The target was hydrogenase maturation factor HypA from Campylobacterales.

Target sequence: MHELAIVQDLFKLCETNAMKNNATNITRVEIQVGRLSGVEPHYLESAFDAFKQGTICNDAKLIINTQDIVVKCDECGFEGVLMENNFLCPTCGSNNLQVTAGEDLFLMRLEME

Starting minibinder sequence: DEVVYEGSEEVARLVRTRLRRALERLGYEVLELEASVEDGILNIFFKLKGEPPTAYVEVPVTRRIVENLNAFIESVANGEGVRIRLEFNLPINQ

Predicted complex (target, then binder):
């Protein structure tokens, strides 16, 4: 399951950082999920909560923030957030867009003690 | 447990000086270190060579902390018994 693999990688990142900082407990995990990542936030949250027991994140709260799609138009030079998922430039209507953000997942913040 | 507002600039100054020394004693190279008190909250930020980009500690400046400042500073330097927030931008593998 795609979400399980992501969560397992996230737990490894959390454990690595907890060990580096002599922490025994992760209390908060904040991630950013791109709208074009193919990852459903609620499924990811459910997988995290289901599998965090016995890990460094056993008592952690997961916070998911969504990264909007950011594009650059090769035709007219528009740069900005793409509000609709139709992949057309909101200024000129061109489909010649480069996606510059919104495709990936990132670990943004950990709180630990 | 009561927040102390008087002398807050001195607390921040002592944290800046003493935390740097504590981290250096532990063998770290300190790239950046700042401490300030705003509205009774002590904000500590530091960046060490070879460590996560930035570490933050935010705590109310309580009477307990002021009276035990060196013990608090050692806790921050060791990461033990202190809530630490780390800021990243690390890809998570899909």
């Amino acid at each position: 399951m795609h979400e399980l693999a992501i969560v397992q990688d996230l737990f490894k990142l959390c454990e690595t950082n907890a060990m580096k900082n002599n922490a025994t407990n992760i209390t908060r995990v904040e991630i950013q999920v791109g709208r074009l990542s193919g990852v459903e936030p609620h499924y990811l949250e459910s997988a995290f909560d289901a599998f965090k027991q016995g890990t460094i994140c056993n008592d952690a709260k997961l916070i998911i923030n969504t990264q909007d799609i950011v594009v650059k138009c090769d035709e007219c030079g528009f740069e900005g957030v793409l509000m609709e998922n139709n992949f057309l430039c909101p200024t000129c209507g061109s489909n010649n867009l480069q996606v510059t953000a919104g495709e990936d997942l990132f670990l943004m913040r950990l709180e630990m003690e | 447990d009561e927040v102390v507002y008087e002398g807050s600039e001195e607390v921040a100054r002592l944290v800046r000086t003493r935390l740097r020394r504590a981290l250096e004693r532990l063998g770290y190279e300190v790239l950046e270190l700042e401490a300030s008190v705003e509205d009774g909250i002590l904000n500590i930020f530091f960046k060490l060579k070879g460590e996560p980009p930035t570490a933050y500690v935010e705590v109310p400046v309580t009477r307990r902390i002021v009276e035990n400042l060196n013990a608090f500073i050692e806790s921050v330097a060791n990461g033990e018994g202190v809530r630490i927030r780390l800021e990243f931008n690390l890809p998570i593998n899909q």

All structures and outcomes described here were computed predictions, not measurements.

## Trial 1: Arginine 85 to glutamate

Binder Arg85, in strand 4, lay against target Arg109 and Glu111, close to the like charge of Arg109. With glutamate in its place, the predicted hold on the target stayed about the same, and the starting design remained the baseline. Glu85 formed a salt bridge with target Arg109 but sat near the negative Glu111, probably exchanging one repulsion for another.

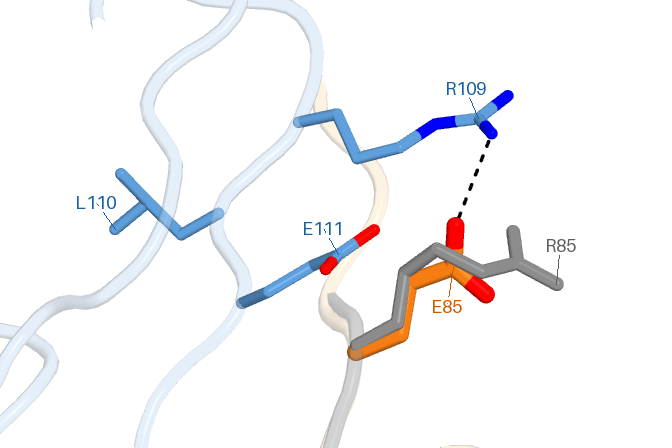
Arginine 85 (gray) to glutamate (orange), with target Arg109, Leu110 and Glu111 in blue. Dashes in these pictures mark polar contacts in a single prediction; some don't hold up in repeat predictions, and the text doesn't count them.

## Trial 2: Isoleucine 84 to arginine

Binder Ile84, also in strand 4, rested on target Met112, and their backbones were hydrogen bonded. The arginine variant was predicted to bind much like the baseline and was not kept. The packing disappeared while the backbone bond survived, suggesting that this side-chain contact contributed little.

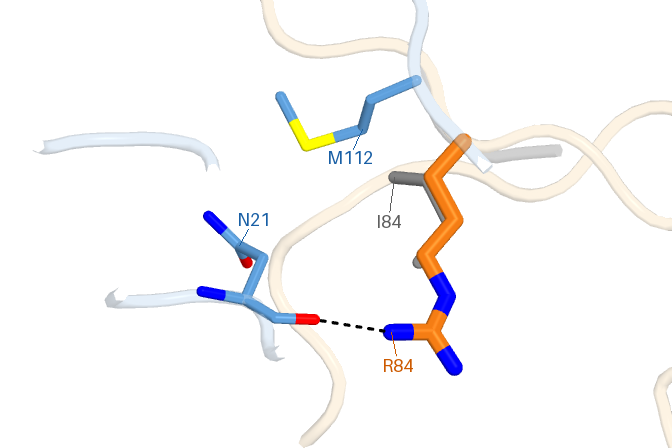
Isoleucine 84 to arginine, with target Asn21 and Met112.

## Trial 3: Isoleucine 92 to histidine

In the binder's C-terminal loop, Ile92 nestled among target Ile31, Leu105, Phe106 and Leu107 and paired its backbone with Leu105. Carrying histidine, the binder fell far below the baseline in predicted binding, and the replacement was dropped. The variant could not be placed reliably on the target. A polar ring probably suited this hydrophobic patch poorly.

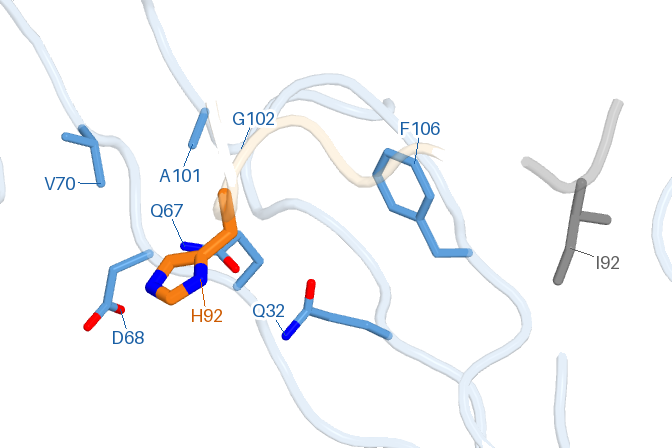
Isoleucine 92 to histidine, overlaid on the baseline pose, with target residues including Val70, Ala101 and Phe106.

## Trial 4: Valine 82 to histidine

Binder Val82, in the loop before strand 4, only grazed target Met112 and Glu113. With histidine present, the predicted hold loosened greatly, so valine stayed. No dependable binding arrangement emerged. Valine's marginal contacts did not explain so large a loss, although it may have helped position the adjoining strand.

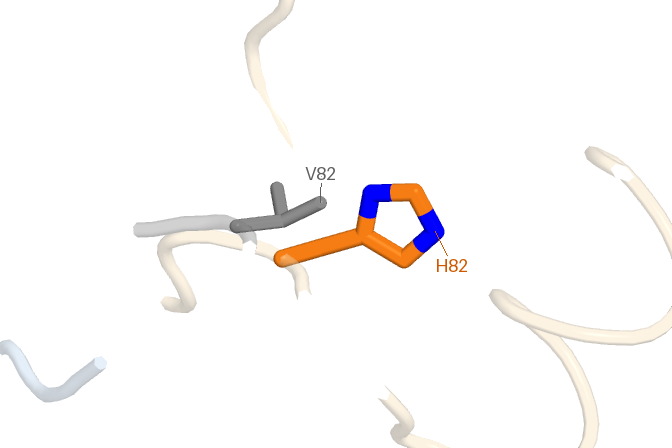
Valine 82 to histidine, with no target residue near enough to draw.

## Trial 5: Isoleucine 92 to serine

Serine replaced binder Ile92 at the patch formed by target Ile31, Leu105, Phe106 and Leu107. The variant was modelled as a weaker binder and was set aside. Its position on the target was uncertain. Since small serine and larger histidine both fell short, the site appeared to need a hydrophobic side chain.

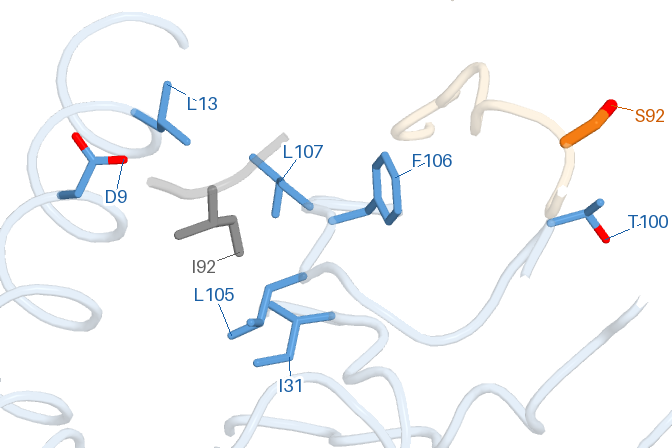
Isoleucine 92 to serine, overlaid on the baseline pose, with target residues including Ile31, Leu105, Phe106 and Leu107.

## Trial 6: Glutamate 87 to aspartate

Binder Glu87, in strand 4, lay along target Arg109 and formed a salt bridge with it. Carrying aspartate, the binder outperformed the baseline in predicted binding and became the new baseline. Asp87 kept the salt bridge without the packing, and binder Ile84 gained contact with target Asn21. Shorter by one methylene group, aspartate may have paired the charges with less crowding.

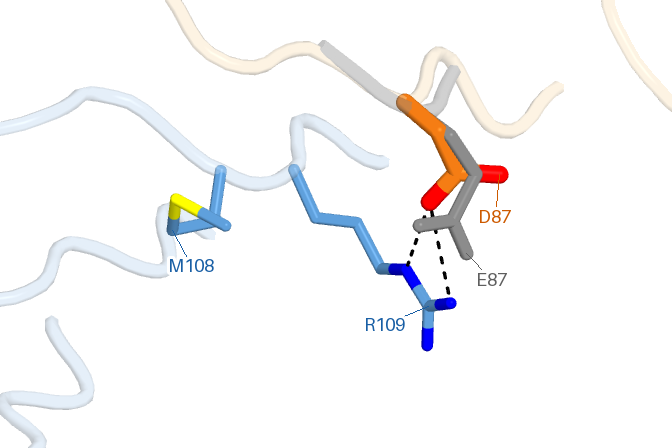
Glutamate 87 to aspartate, with target Met108 and Arg109.

## Trial 7: Proline 53 to tyrosine

Pro53, in a binder loop, just brushed target Asn21. With tyrosine there, the predicted hold tightened, and Tyr53 joined Asp87 in the baseline. Tyrosine likewise scarcely reached Asn21, and binder Leu86 lost contact with target Asn17, so the contacts did not account for the gain. Removing proline's backbone constraint may have let the loop relax.

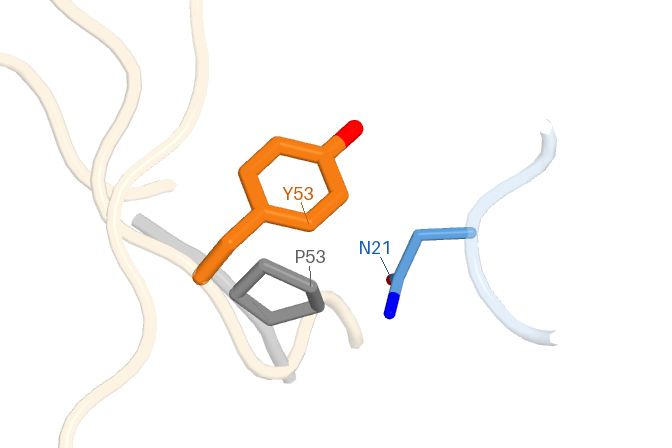
Proline 53 to tyrosine, with target Asn21.

## Trial 8: Leucine 86 to tyrosine

Binder Leu86, in strand 4, paired its backbone with target Leu110 and leaned on target Met112. The tyrosine variant behaved as a severely compromised binder in the prediction and was discarded. Tyr86 kept the backbone bond but left Met112 to touch and hydrogen bond with target Asn21. New polar contacts, here and elsewhere, apparently could not make up for leucine's compact hydrophobic fit.

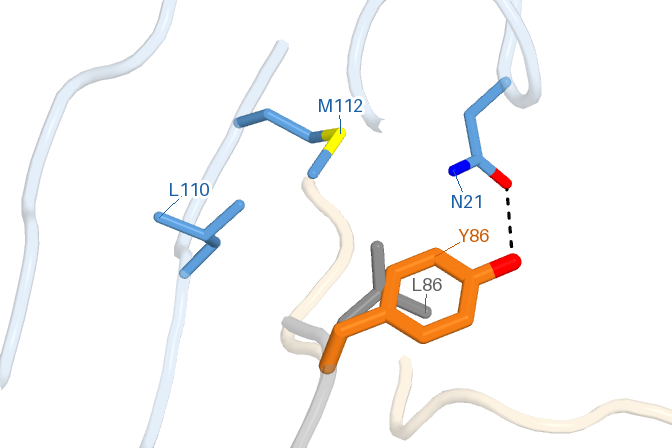
Leucine 86 to tyrosine, with target Asn21, Leu110 and Met112.

## Trial 9: Phenylalanine 88 to tyrosine

Just beyond strand 4, binder Phe88 touched target Asn17 and Leu107 through Leu110, with a backbone hydrogen bond to Met108. The binder bearing tyrosine roughly matched the baseline in computed binding, so phenylalanine stayed. Tyr88 preserved these contacts and added a hydrogen bond to target Asn17. The shared aromatic ring probably did most of the work.

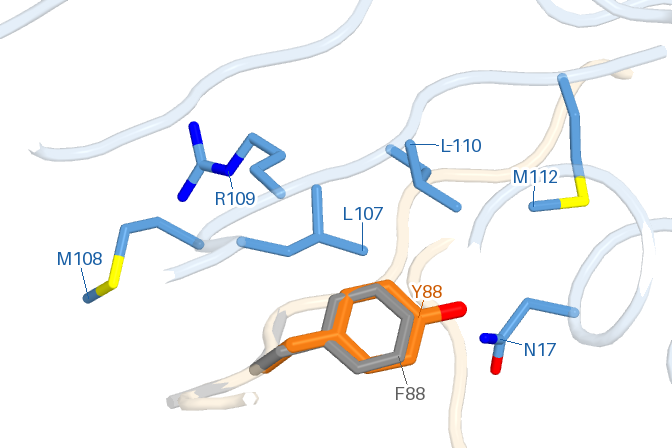
Phenylalanine 88 to tyrosine, with target Asn17, Leu107 through Leu110, and Met112.

## Trial 10: Isoleucine 84 to methionine

Binder Ile84 now touched target Asn21 as well as its backbone partner, Met112. With methionine present, the predicted hold tightened greatly, and Met84 entered the baseline.

Met84 itself retained only the backbone bond. Elsewhere, binder Glu51 gained a salt bridge to target Lys20, binder Tyr53 a hydrogen bond to target Asn21, and the backbone of binder Asn78 a hydrogen bond to target Asn22. Binder Tyr56 and Asn93 lost their bonds to target Glu111 and Asp9, respectively. A side chain that was flexible but, unlike arginine, uncharged may have let the binder settle toward the end of the target helix bearing Lys20 and Asn21.

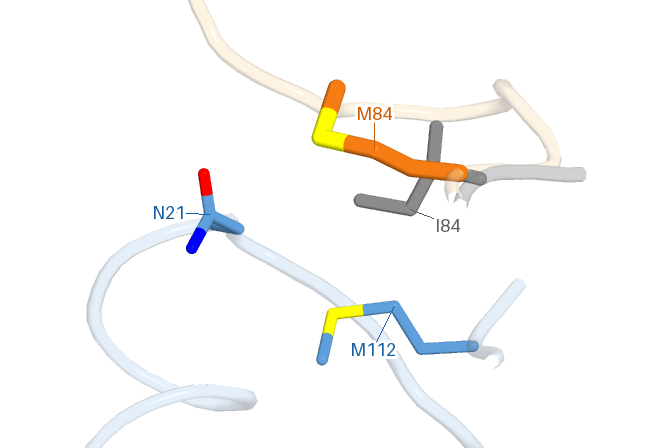
Isoleucine 84 to methionine, with target Asn21 and Met112.

## Trial 11: Glutamate 51 to leucine

Glu51, in a binder loop, formed the new salt bridge with target Lys20. The leucine variant was modelled as about equivalent to the baseline and was not adopted. Leu51 rested against the same lysine, so contact with its hydrocarbon chain may have offset the lost charge pair.

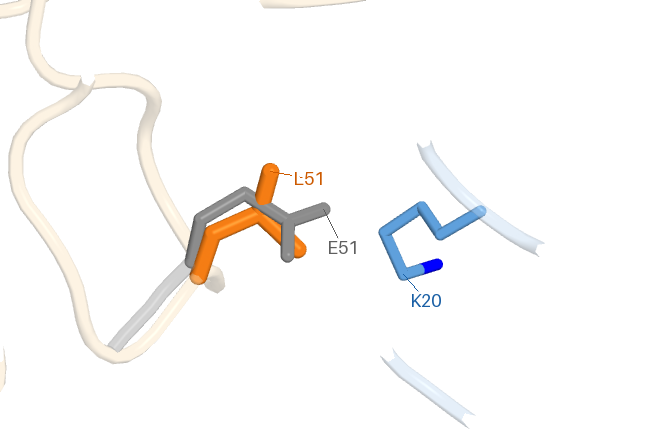
Glutamate 51 to leucine, with target Lys20.

## Trial 12: Glutamine 94 to lysine

The binder's terminal Gln94 touched target His2 and Leu105 and hydrogen bonded to the backbone of target Glu103. Carrying lysine, the binder about equalled the baseline in predicted binding, and glutamine was retained. Lys94 kept the Leu105 and Glu103 contacts and traded His2 for target Ser37. Either long polar side chain seemed able to serve here.

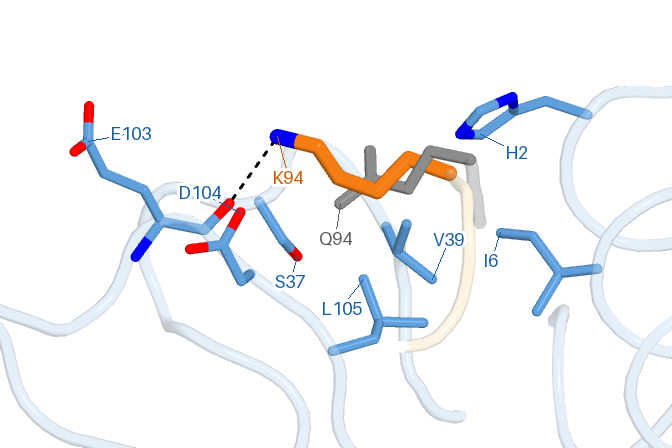
Glutamine 94 to lysine, with target residues including His2, Ser37, Glu103 and Leu105.

## Trial 13: Valine 59 to alanine

Binder Val59, in strand 3, had no persistent contact with the target. With alanine there, the expected hold was essentially unchanged, and the baseline stood. Ala59 made no lasting contact either, which probably explained why the smaller side chain mattered little.

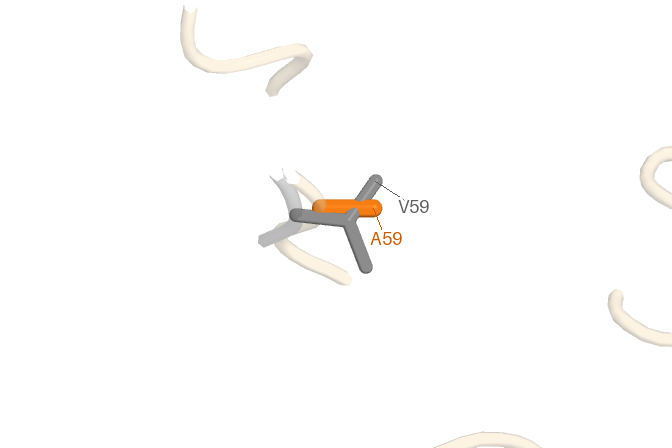
Valine 59 to alanine, with no target residue near enough to draw.

## Trial 14: Leucine 86 to histidine

Binder Leu86 still lay against target Met112 and shared a backbone bond with target Leu110. The histidine variant was predicted to be a much poorer binder and was rejected. His86 kept both contacts, but the binder's links to target Lys20, Asn21 and Asn22 vanished. Like tyrosine, histidine put a rigid ring with polar atoms in leucine's place, which may have changed how the binder sat.

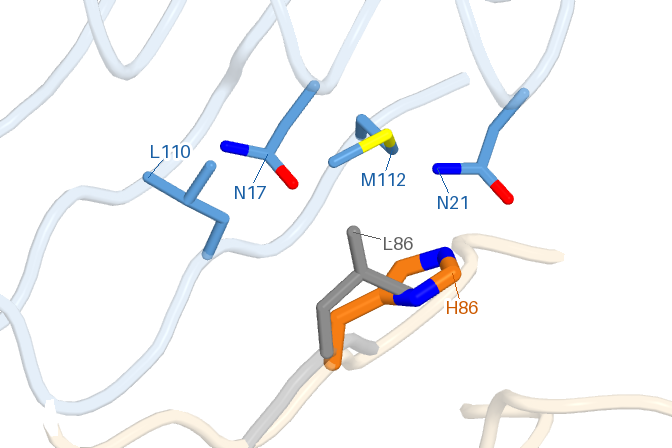
Leucine 86 to histidine, with target Asn17, Asn21, Leu110 and Met112.

## Trial 15: Methionine 84 to tyrosine

Binder Met84 engaged target Met112 through the backbone alone. Carrying tyrosine, the binder greatly underperformed the baseline in modelled binding, so methionine stayed. The backbone bond persisted, but the links to target Lys20, Asn21 and Asn22 were again lost. The bulky ring probably prevented the seating that methionine allowed.

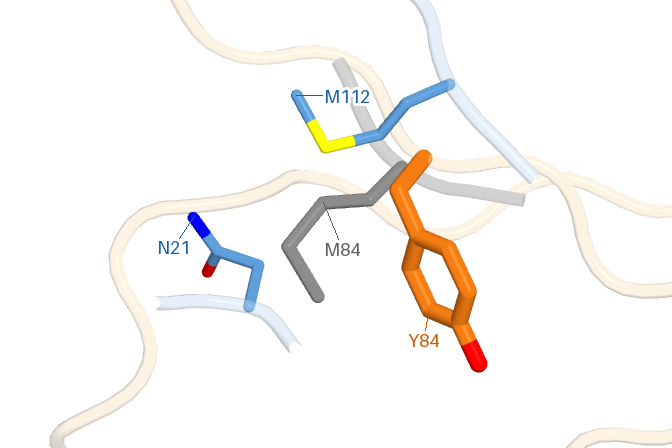
Methionine 84 to tyrosine, with target Asn21 and Met112.

## Trial 16: Phenylalanine 88 to serine

Binder Phe88 spanned target Asn17 and the strand from Leu107 to Leu110. With serine in its place, the predicted hold loosened sharply, and the baseline was kept. Ser88 retained the backbone bond to target Met108 and added a hydrogen bond to the backbone of target Leu107. However, the ring's packing was gone, as were the binder's links to target Lys20, Asn21 and Asn22. Since tyrosine had been tolerated, the missing ring was a likelier cause than the added hydroxyl.

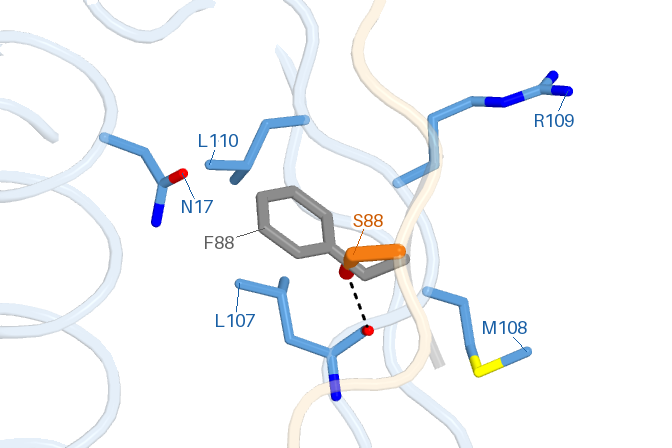
Phenylalanine 88 to serine, with target Asn17 and Leu107 through Leu110.

## What the predictions favored

The best design in the series came from trial 10 and carried Tyr53, Met84 and Asp87. It ranked far above the start in predicted binding, and its interface was modelled with confidence.

Final sequence: DEVVYEGSEEVARLVRTRLRRALERLGYEVLELEASVEDGILNIFFKLKGEPYTAYVEVPVTRRIVENLNAFIESVANGEGVRMRLDFNLPINQ

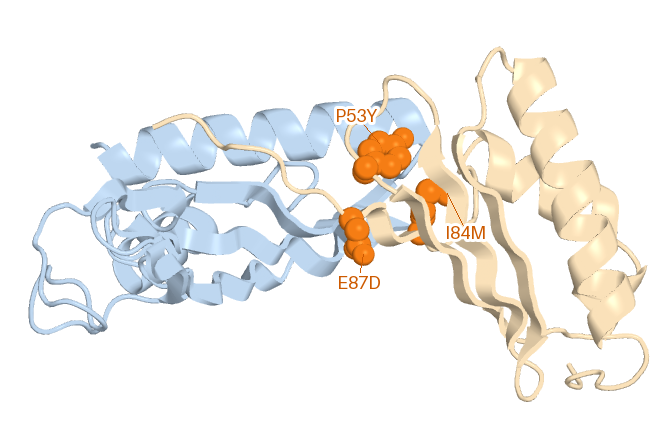
The final complex, with the target pale blue, the binder pale orange and the side chains that differ from the start as orange spheres.

The predictions favored a binder whose backbone at positions 84, 86, 88, 90 and 92 paired with the target strand running from Leu105 to Met112. Along this binder segment they preferred flexible, nonpolar methionine at 84, aliphatic leucine at 86, an aromatic ring at 88 and hydrophobic isoleucine at 92. A short acidic side chain at binder position 87 suited target Arg109, and tyrosine was preferred to proline at binder position 53. The replacements tried at binder positions 51, 59, 85 and 94 made little difference.

The choices to avoid in the binder were histidine at 82, tyrosine at 84, polar rings at 86, loss of the ring at 88 and polar residues at 92. In these models, an added hydrogen bond did not compensate for the loss of well-fitted hydrophobic packing.